Side-chain swaps in a minibinder against a Pseudomonas tyrosine recombinase

A helical arginine that hydrogen-bonds to the binder's backbone marks this site on the Tyr recombinase domain-containing protein from Pseudomonas. Around it lie a leucine-rich patch, several histidines, more arginines and a largely hydrophobic loop near the N-terminus. The binder was a helical minibinder of 77 residues. All structures and binding changes here came from computational predictions of each variant's interface, not from measurement.

Target sequence: MRGLVPRLIKLPDIPMDEQWYYFLSIAARSSIRDRLMLSLAYCGALRRAELVALRIEDLDLAHRLISVCAETTKGRRSRVVCYSPDIAPILGTHLHALRLAGWSKGALFRSESDRNRGSALTRWTWSKTVEKWATDSNLSCLSTHTFRHLRLTHLARAGWKLHELTAYAGHRDPKTTLIYVHLSGADLTAKMAHSVGTLDARLFGQLFKSE

Starting binder: GKQQLIQDVKIYLLSYEDDEDVDGVIREAVNLMKQYNKFAAITGDEPLSIDELIALFKEYLGNVPGAEEKFREEEAQ

Predicted structure:
Amino acid sequence: MRGLVPRLIKLPDIPMDEQWYYFLSIAARSSIRDRLMLSLAYCGALRRAELVALRIEDLDLAHRLISVCAETTKGRRSRVVCYSPDIAPILGTHLHALRLAGWSKGALFRSESDRNRGSALTRWTWSKTVEKWATDSNLSCLSTHTFRHLRLTHLARAGWKLHELTAYAGHRDPKTTLIYVHLSGADLTAKMAHSVGTLDARLFGQLFKSE
Amino acid sequence: GKQQLIQDVKIYLLSYEDDEDVDGVIREAVNLMKQYNKFAAITGDEPLSIDELIALFKEYLGNVPGAEEKFREEEAQ
């Protein structure tokens, strides 16, 4: 509402639109792997540990769904998230390349370094990629959780309620035994497309324009 | 207003990972509170208290040893 409010109550790690699209122009120069990692981290509001732990078998390509497994006992829950149809063809290309290299299952994102080629990518390597993006785009506030925060913010702006955001984010609500509305399958994909489909088309059009 | 700030804080806390730098999360949350309270003093809106902020933190990140002490240290700065 107020121009004063954005300056006074600046949310940490949320870049302004101009900064965000500049960042996307920088990230668009990155490898297919790194751009897909960004895309899935954003679409699924994923924690960095969840992103690097993704396996090929976690994907439901027909419905564009991702099964995300809870790895801790505190405040985390297994959940299903989804990804935009705008990245589905590029994900398919990535999976095909993995199959040609001999990987039809296991880690979705793998090291391309000579020393560790083919091994599951680490959180540290992903964090270093994001640090480099932050430096190159002059966004010191950018970190691995920025994509998760930004997605949840965009869904909130699109009308998602806090309990829906809590469930999508894979966070247990400690205050209630539960009022948990579980979205899954076609319902989740349809709600996502209705909520942010136009935003996603613009974002991923920029991120993958060279493809 | 205050309710919008509380919602923004909740979304922020949802976005943070369990193994992230908790001191940084606390510092940023206190900074948000301080910025809002300066605005609220000008407009006459109700401020957000440090106790309210600590309660929100506990709701989303749980009981973290030393966190309440850190919140109060950051408030005093």
């Amino acid at each position: 509402m107020r121009g004063l409010v954005p300056r006074l109550i600046k949310l940490p790690d949320i870049p302004m639109d101009e900064q965000w699209y500049y960042f996307l122009s920088i990230a668009a120069r990155s490898s297919i792997r790194d751009r897909l990692m960004l895309s899935l981290a954003y679409c699924g509001a994923l924690r960095r540990a969840e992103l690097v732990a993704l396996r090929i078998e976690d994907l439901d390509l027909a419905h564009r769904l991702i099964s995300v497994c809870a790895e801790t006992t505190k405040g985390r829950r297994s959940r299903v998230v989804c990804y935009s149809p705008d990245i589905a063809p590029i994900l398919g290309t990535h999976l095909h390349a993995l199959r040609l290299a001999g990987w039809s299952k296991g880690a979705l994102f793998r090291s391309e370094s000579d020393r560790n080629r083919g091994s599951a990518l680490t959180r540290w390597t992903w964090s270093k990629t994001v640090e480099k993006w932050a430096t190159d785009s002059n966004l010191s506030c950018l970190s691995t959780h920025t994509f998760r925060h930004l997605r949840l913010t965009h869904l909130a702006r699109a009308g998602w309620k806090l309990h829906e955001l809590t469930a999508y984010a894979g966070h247990r609500d400690p205050k209630t035994t539960l009022i948990y509305v579980h979205l899954s399958g076609a319902d989740l994909t349809a709600k996502m497309a209705h909520s942010v489909g136009t935003l996603d088309a613009r974002l991923f059009g920029q991120l993958f324009k060279s493809e | 207003g205050k309710q919008q700030l509380i919602q923004d804080v909740k979304i922020y806390l949802l976005s943070y990972e369990d193994d992230e730098d908790v001191d940084g999360v606390i510092r940023e949350a206190v900074n948000l509170m301080k910025q809002y309270n300066k605005f609220a003093a000008i407009t006459g809106d109700e401020p957000l208290s440090i106790d309210e902020l600590i309660a929100l933190f506990k709701e989303y990140l749980g009981n973290v040893p030393g966190a309440e002490e850190k919140f109060r240290e950051e408030e005093a700065q």

The binder's first helix lay against that arginine, Arg148, and the target's Leu152 and Leu165. The acidic loop after it faced target Arg47, Arg48 and Arg76, while the second helix met the N-terminal loop.

Round 1 tried L32M in the second helix, where the binder's leucine rested on target Pro12. The variant was predicted to bind more tightly and became the current lead. Met32 had no steady partner, and binder Phe39 lost its contact with target Leu4, so the contacts did not explain the gain.

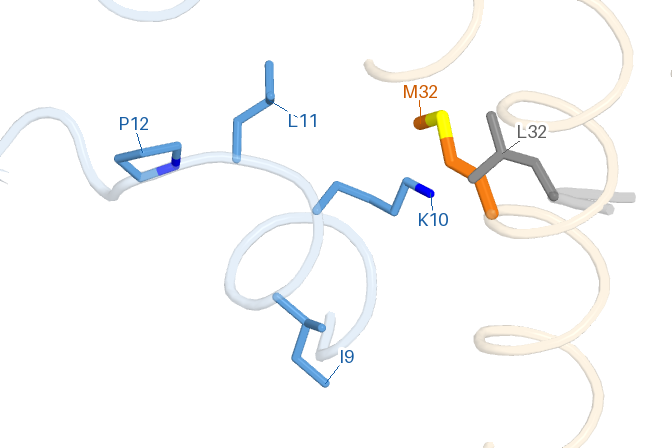
L32M beside target Ile9 to Pro12, with the old side chain in gray, the new one in orange and target residues in blue. These views use one predicted model apiece and draw its polar contacts as dashes; the discussion ignores those that don't recur across predictions.

Round 2 made K10L in the first helix, replacing a lysine that lay against target Leu162. Predicted binding was about the same, and the swap was not kept. Leu10 touched the same residue, suggesting that the lysine's hydrocarbon stem had already supplied what this contact needed.

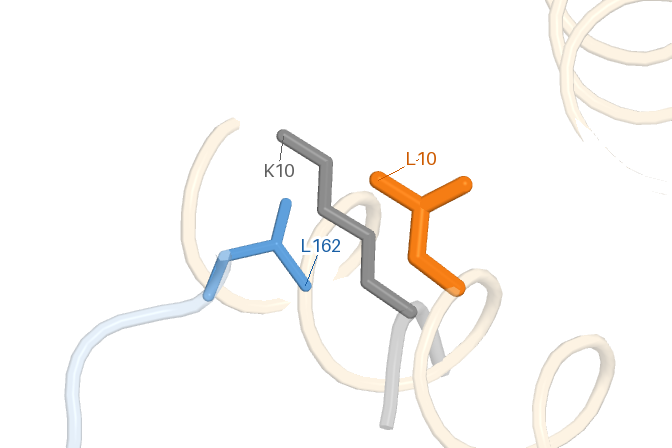
K10L next to target Leu162.

In round 3, D8E lengthened a first-helix aspartate that had no consistent target contact in the current lead. The swap was predicted to be harmless but brought no gain, so Asp8 stayed. Glu8 reached target Leu11, a contact that apparently added little.

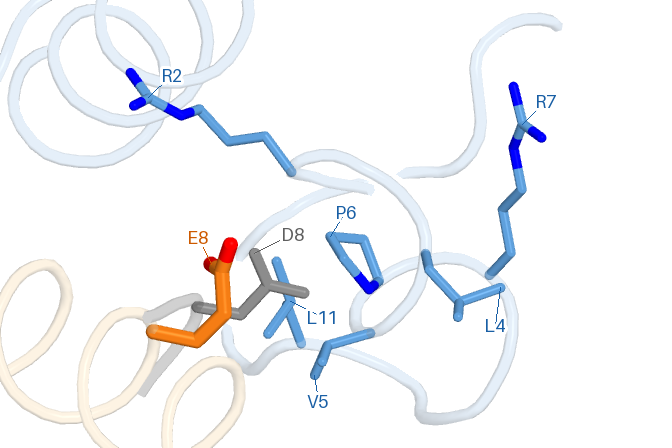
D8E with target Leu11 and nearby N-terminal residues.

Round 4 reversed a loop charge with E17R. Binder Glu17 had touched target Arg47, Arg48 and His145, forming a salt bridge with Arg48 and a hydrogen bond to its backbone. The variant was predicted to bind more weakly and was dropped. It could not be placed reliably on the target, plausibly because the surrounding arginines repelled another positive charge.

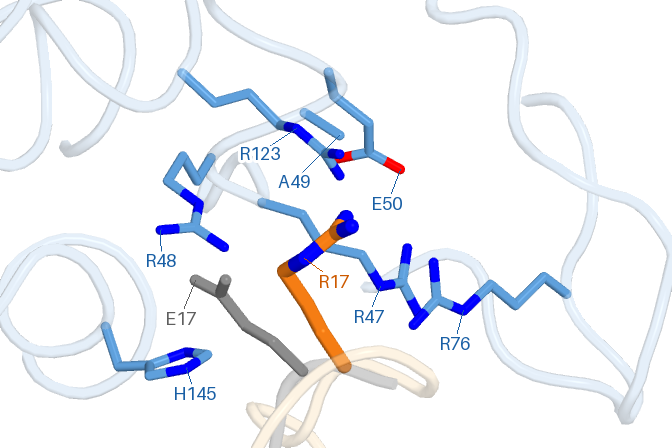
E17R among target Arg47, Arg48, Arg76, Arg123 and His145.

Round 5 removed a first-helix hydroxyl with S15A. The serine sat against target His149 and hydrogen-bonded through its backbone to Arg148. This swap was predicted to be helpful and was carried forward. Ala15 kept both interactions; elsewhere, binder Tyr36 picked up target Ile9, and binder Glu17 lost its salt bridge to Arg48. Alanine's preference for helices may have steadied the backbone that the arginine held.

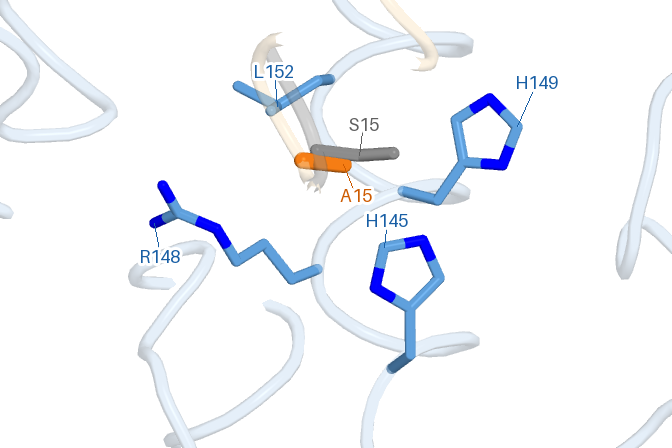
S15A near target His145, Arg148, His149 and Leu152.

In round 6, Y36D replaced the second-helix tyrosine lying on target Ile9. The result was predicted to bind far more weakly, and Tyr36 was retained. No dependable bound arrangement emerged. A short, charged side chain was probably a poor substitute for an aromatic ring beside this hydrophobic stretch.

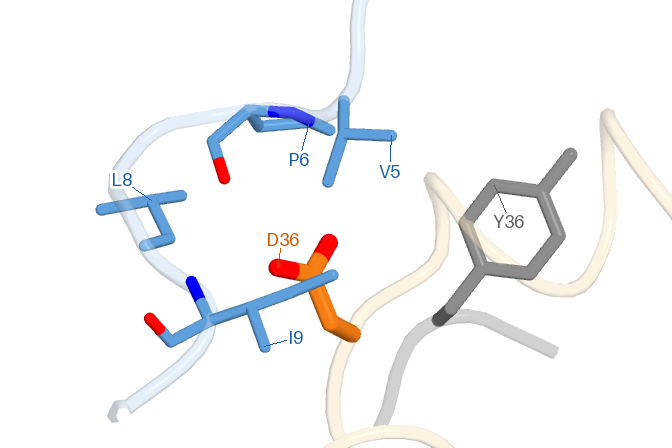
Y36D laid onto the earlier design's pose, near target Val5, Pro6, Leu8 and Ile9.

Round 7 brought E28N to the second helix, where the glutamate touched target Pro12. Predicted to bind more tightly, this variant became the current lead. Asn28 stayed on Pro12, and binder Met32 gained a contact with target Ile9. A smaller, neutral residue may have let the helix settle more comfortably against the nonpolar loop.

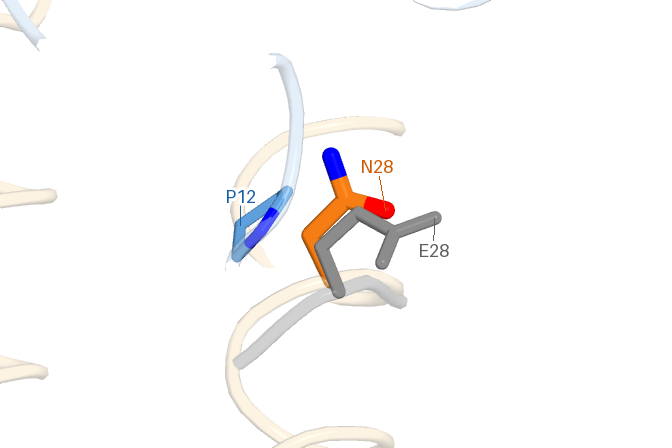
E28N beside target Pro12.

Round 8 tested E17I, at a loop glutamate that still touched target Arg47 and Arg48 and bonded to the latter's backbone. The swap was predicted to be very harmful and was discarded. The binder shifted, putting Ile17 on target His171 and binder Tyr16 against Asp13 and His145. Binder Asp19 lost its salt bridges, and binder Ile11 left target Leu165. Together with E17R, this suggested that the basic patch favored an acidic hydrogen-bond acceptor here.

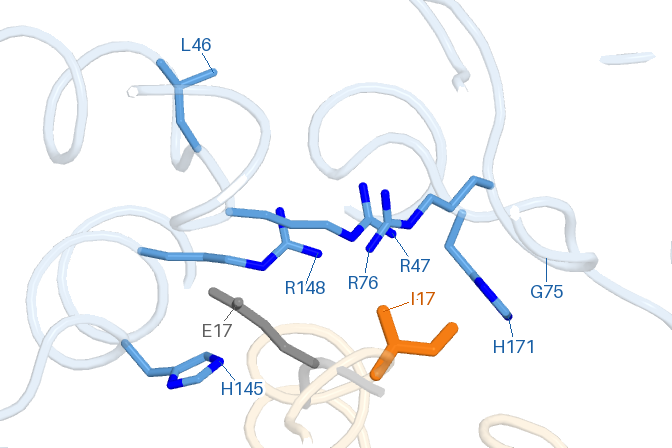
E17I with target Arg47, Arg76, His145, Arg148 and His171.

Round 9, L14G, removed a first-helix side chain that lay against target Leu165, Thr166 and His171, at a position whose backbone bonded to Arg148. Much weaker binding was predicted, so the leucine stayed. The variant's placement was uncertain. Glycine probably both emptied a hydrophobic contact and loosened the helix.

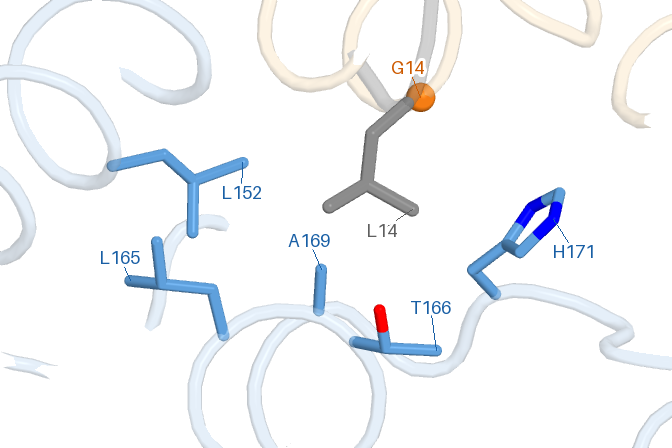
L14G facing target Leu152, Leu165, Thr166, Ala169 and His171.

In round 10, I11T altered the first-helix isoleucine that contacted target Leu152 and Leu165. The variant was predicted to bind far more weakly and was set aside. Thr11 touched Leu152 and Thr153 but not Leu165, and binder Glu20 came near the like charge of target Asp13. Threonine was likely too small and polar to span the leucines.

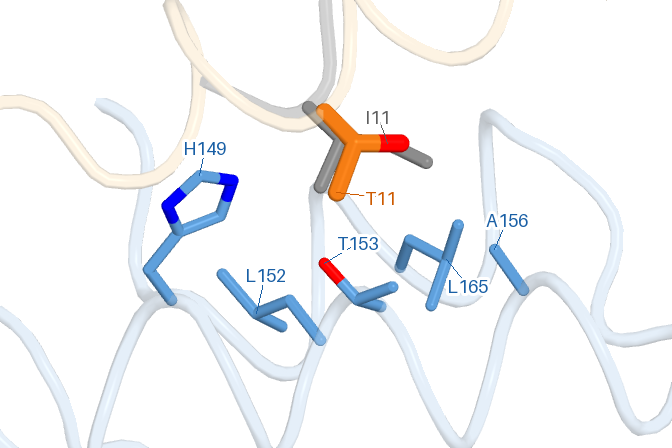
I11T near target Leu152, Thr153 and Leu165.

Round 11 made F39L in the second helix, where the phenylalanine leaned on target Leu8. The swap was predicted to be harmless, with no advantage, and the current lead stood. Leu39 kept the contact, so an aromatic ring seemed unnecessary there.

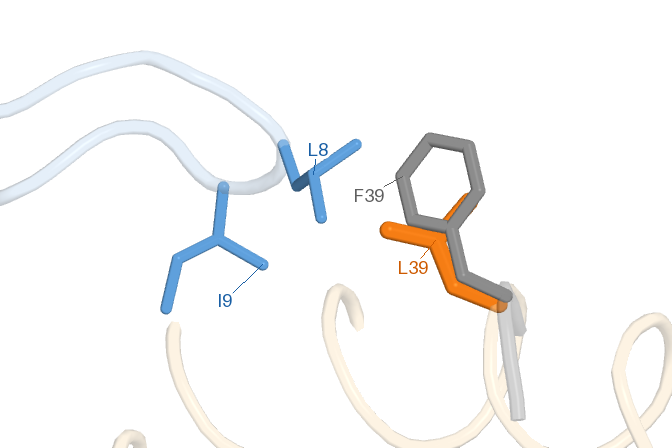
F39L beside target Leu8 and Ile9.

Round 12 tried D18A on a loop aspartate that only grazed target Lys74 and Arg76. This was predicted to be harmful and was not adopted. Ala18 had no lasting contact, and binder Met32 came away from target Ile9. The aspartate may have offered longer-range attraction to the basic residues, or helped shape the loop.

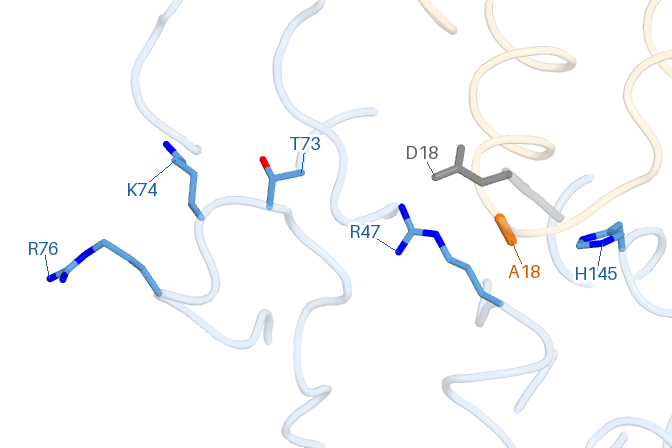
D18A near target Arg47, Lys74, Arg76 and His145.

In round 13, Q35R replaced a second-helix glutamine that touched target Ile9 and hydrogen-bonded to the backbone of target Lys10. The variant was predicted to bind more weakly, and Gln35 remained. Arg35 kept the bond but lay against that lysine instead, and binder Met32 also lost Ile9. Reduced cover of Ile9 and neighboring positive charges could both have contributed.

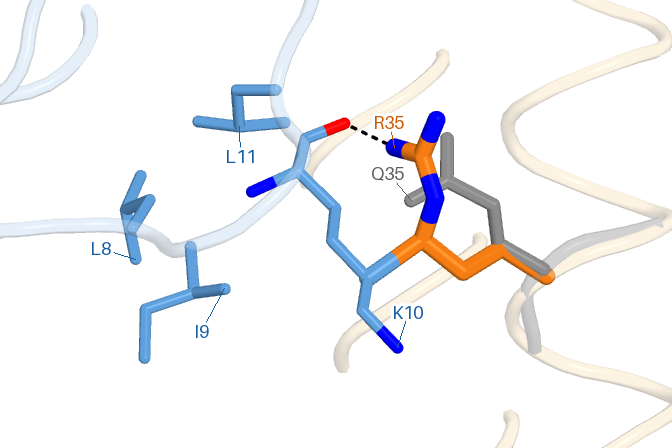
Q35R along target Leu8 to Leu11.

Round 14 introduced D19S in the loop, where the aspartate formed salt bridges with target Arg48 and Arg123. The swap was predicted to be helpful and entered the current lead. Ser19 merely brushed target His145, but the binder shifted: its Ala15 settled against Arg148, and its Tyr16 touched and hydrogen-bonded to Asp13. Binder Glu17 gave up its packing on Arg47 and its bond to the Arg48 backbone, and binder Glu20 its bond to His145. The gain may have come from reseating the first helix more than from the serine's own contact.

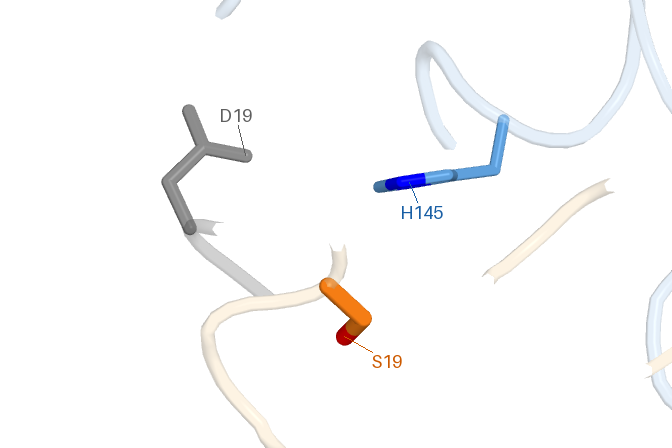
D19S near target His145, with the old binder laid onto the new pose.

Round 15 tested I11M at the isoleucine spanning target Leu152 and Leu165. Predicted binding hardly changed, and Ile11 was kept. Met11 held both leucines and reached target Thr153 and Ala156. Binder Gln7 also met Ala156, while binder Leu14 lost Thr166. Unlike threonine, methionine apparently preserved the hydrophobic bridge, though its extra reach bought nothing.

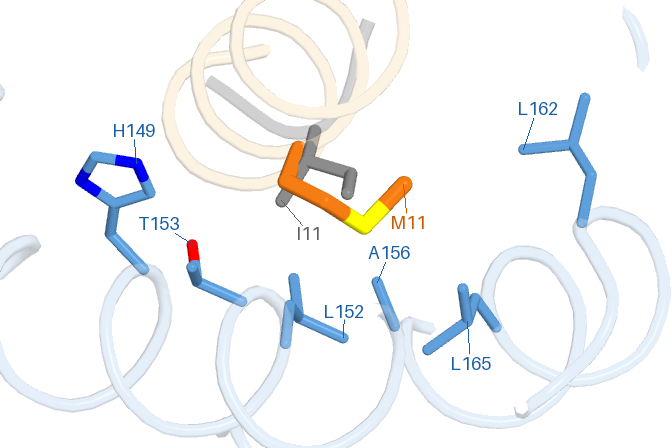
I11M among target Leu152, Thr153, Ala156 and Leu165.

In round 16, L14F enlarged the binder leucine now surrounded by target Leu152, Leu165, Thr166, Ala169 and His171. The variant was predicted to bind more weakly and was passed over. Phe14 kept the backbone bond to Arg148 but traded target Leu165 for Gly170, and binder Ala15 no longer lay against Arg148. The ring was probably too bulky to sit as leucine had.

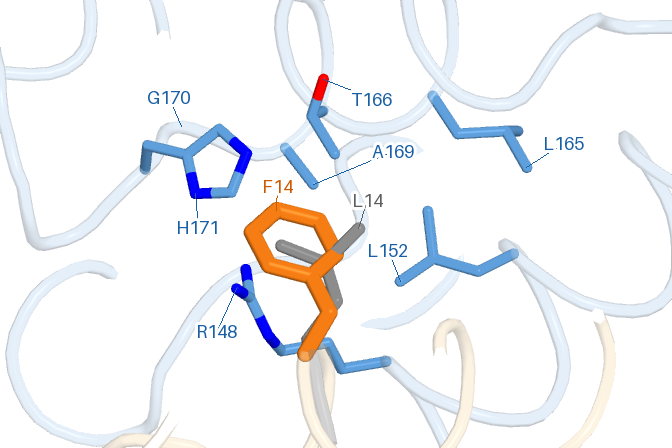
L14F with target Arg148, Leu152, Leu165, Gly170 and His171.

The best design overall was the lead from round 14, carrying S15A, D19S, E28N and L32M. It was predicted to bind far more tightly than the start, with a confidently modelled interface.

Final binder: GKQQLIQDVKIYLLAYEDSEDVDGVIRNAVNMMKQYNKFAAITGDEPLSIDELIALFKEYLGNVPGAEEKFREEEAQ

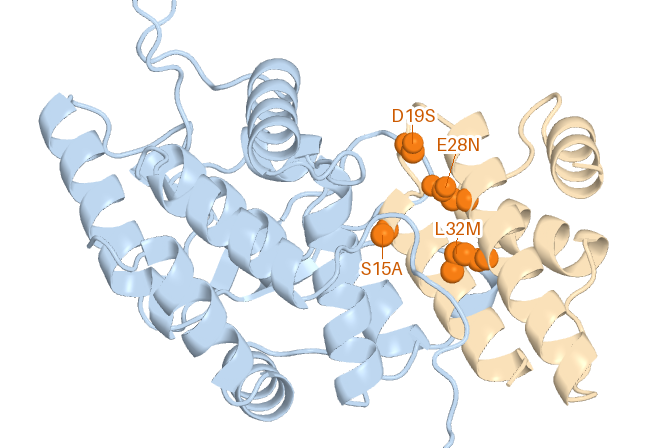
The whole final complex, with the target in pale blue, the binder in pale orange and side chains that differ from the start as orange spheres.

The predictions favored a first helix anchored in the target's leucine patch. That meant isoleucine or methionine at binder position 11, leucine at 14 and alanine at 15, with the backbone of 14 and 15 bonded to target Arg148. Threonine at 11 and glycine at 14 carried large predicted costs, and phenylalanine at 14 a lesser one.

Along the target's N-terminal loop, they favored uncharged binder residues: Asn28, Met32, Gln35, Tyr36 and either phenylalanine or leucine at 39. Aspartate at 36 and arginine at 35 were swaps to avoid, although Tyr36 showed no steady contact in the final complex.

Facing the arginines, the predictions favored keeping binder Glu17 and Asp18, and avoiding a positive or hydrophobic residue at 17. Acidity did not pay everywhere, however: at position 19, serine was preferred even at the price of the aspartate's salt bridges.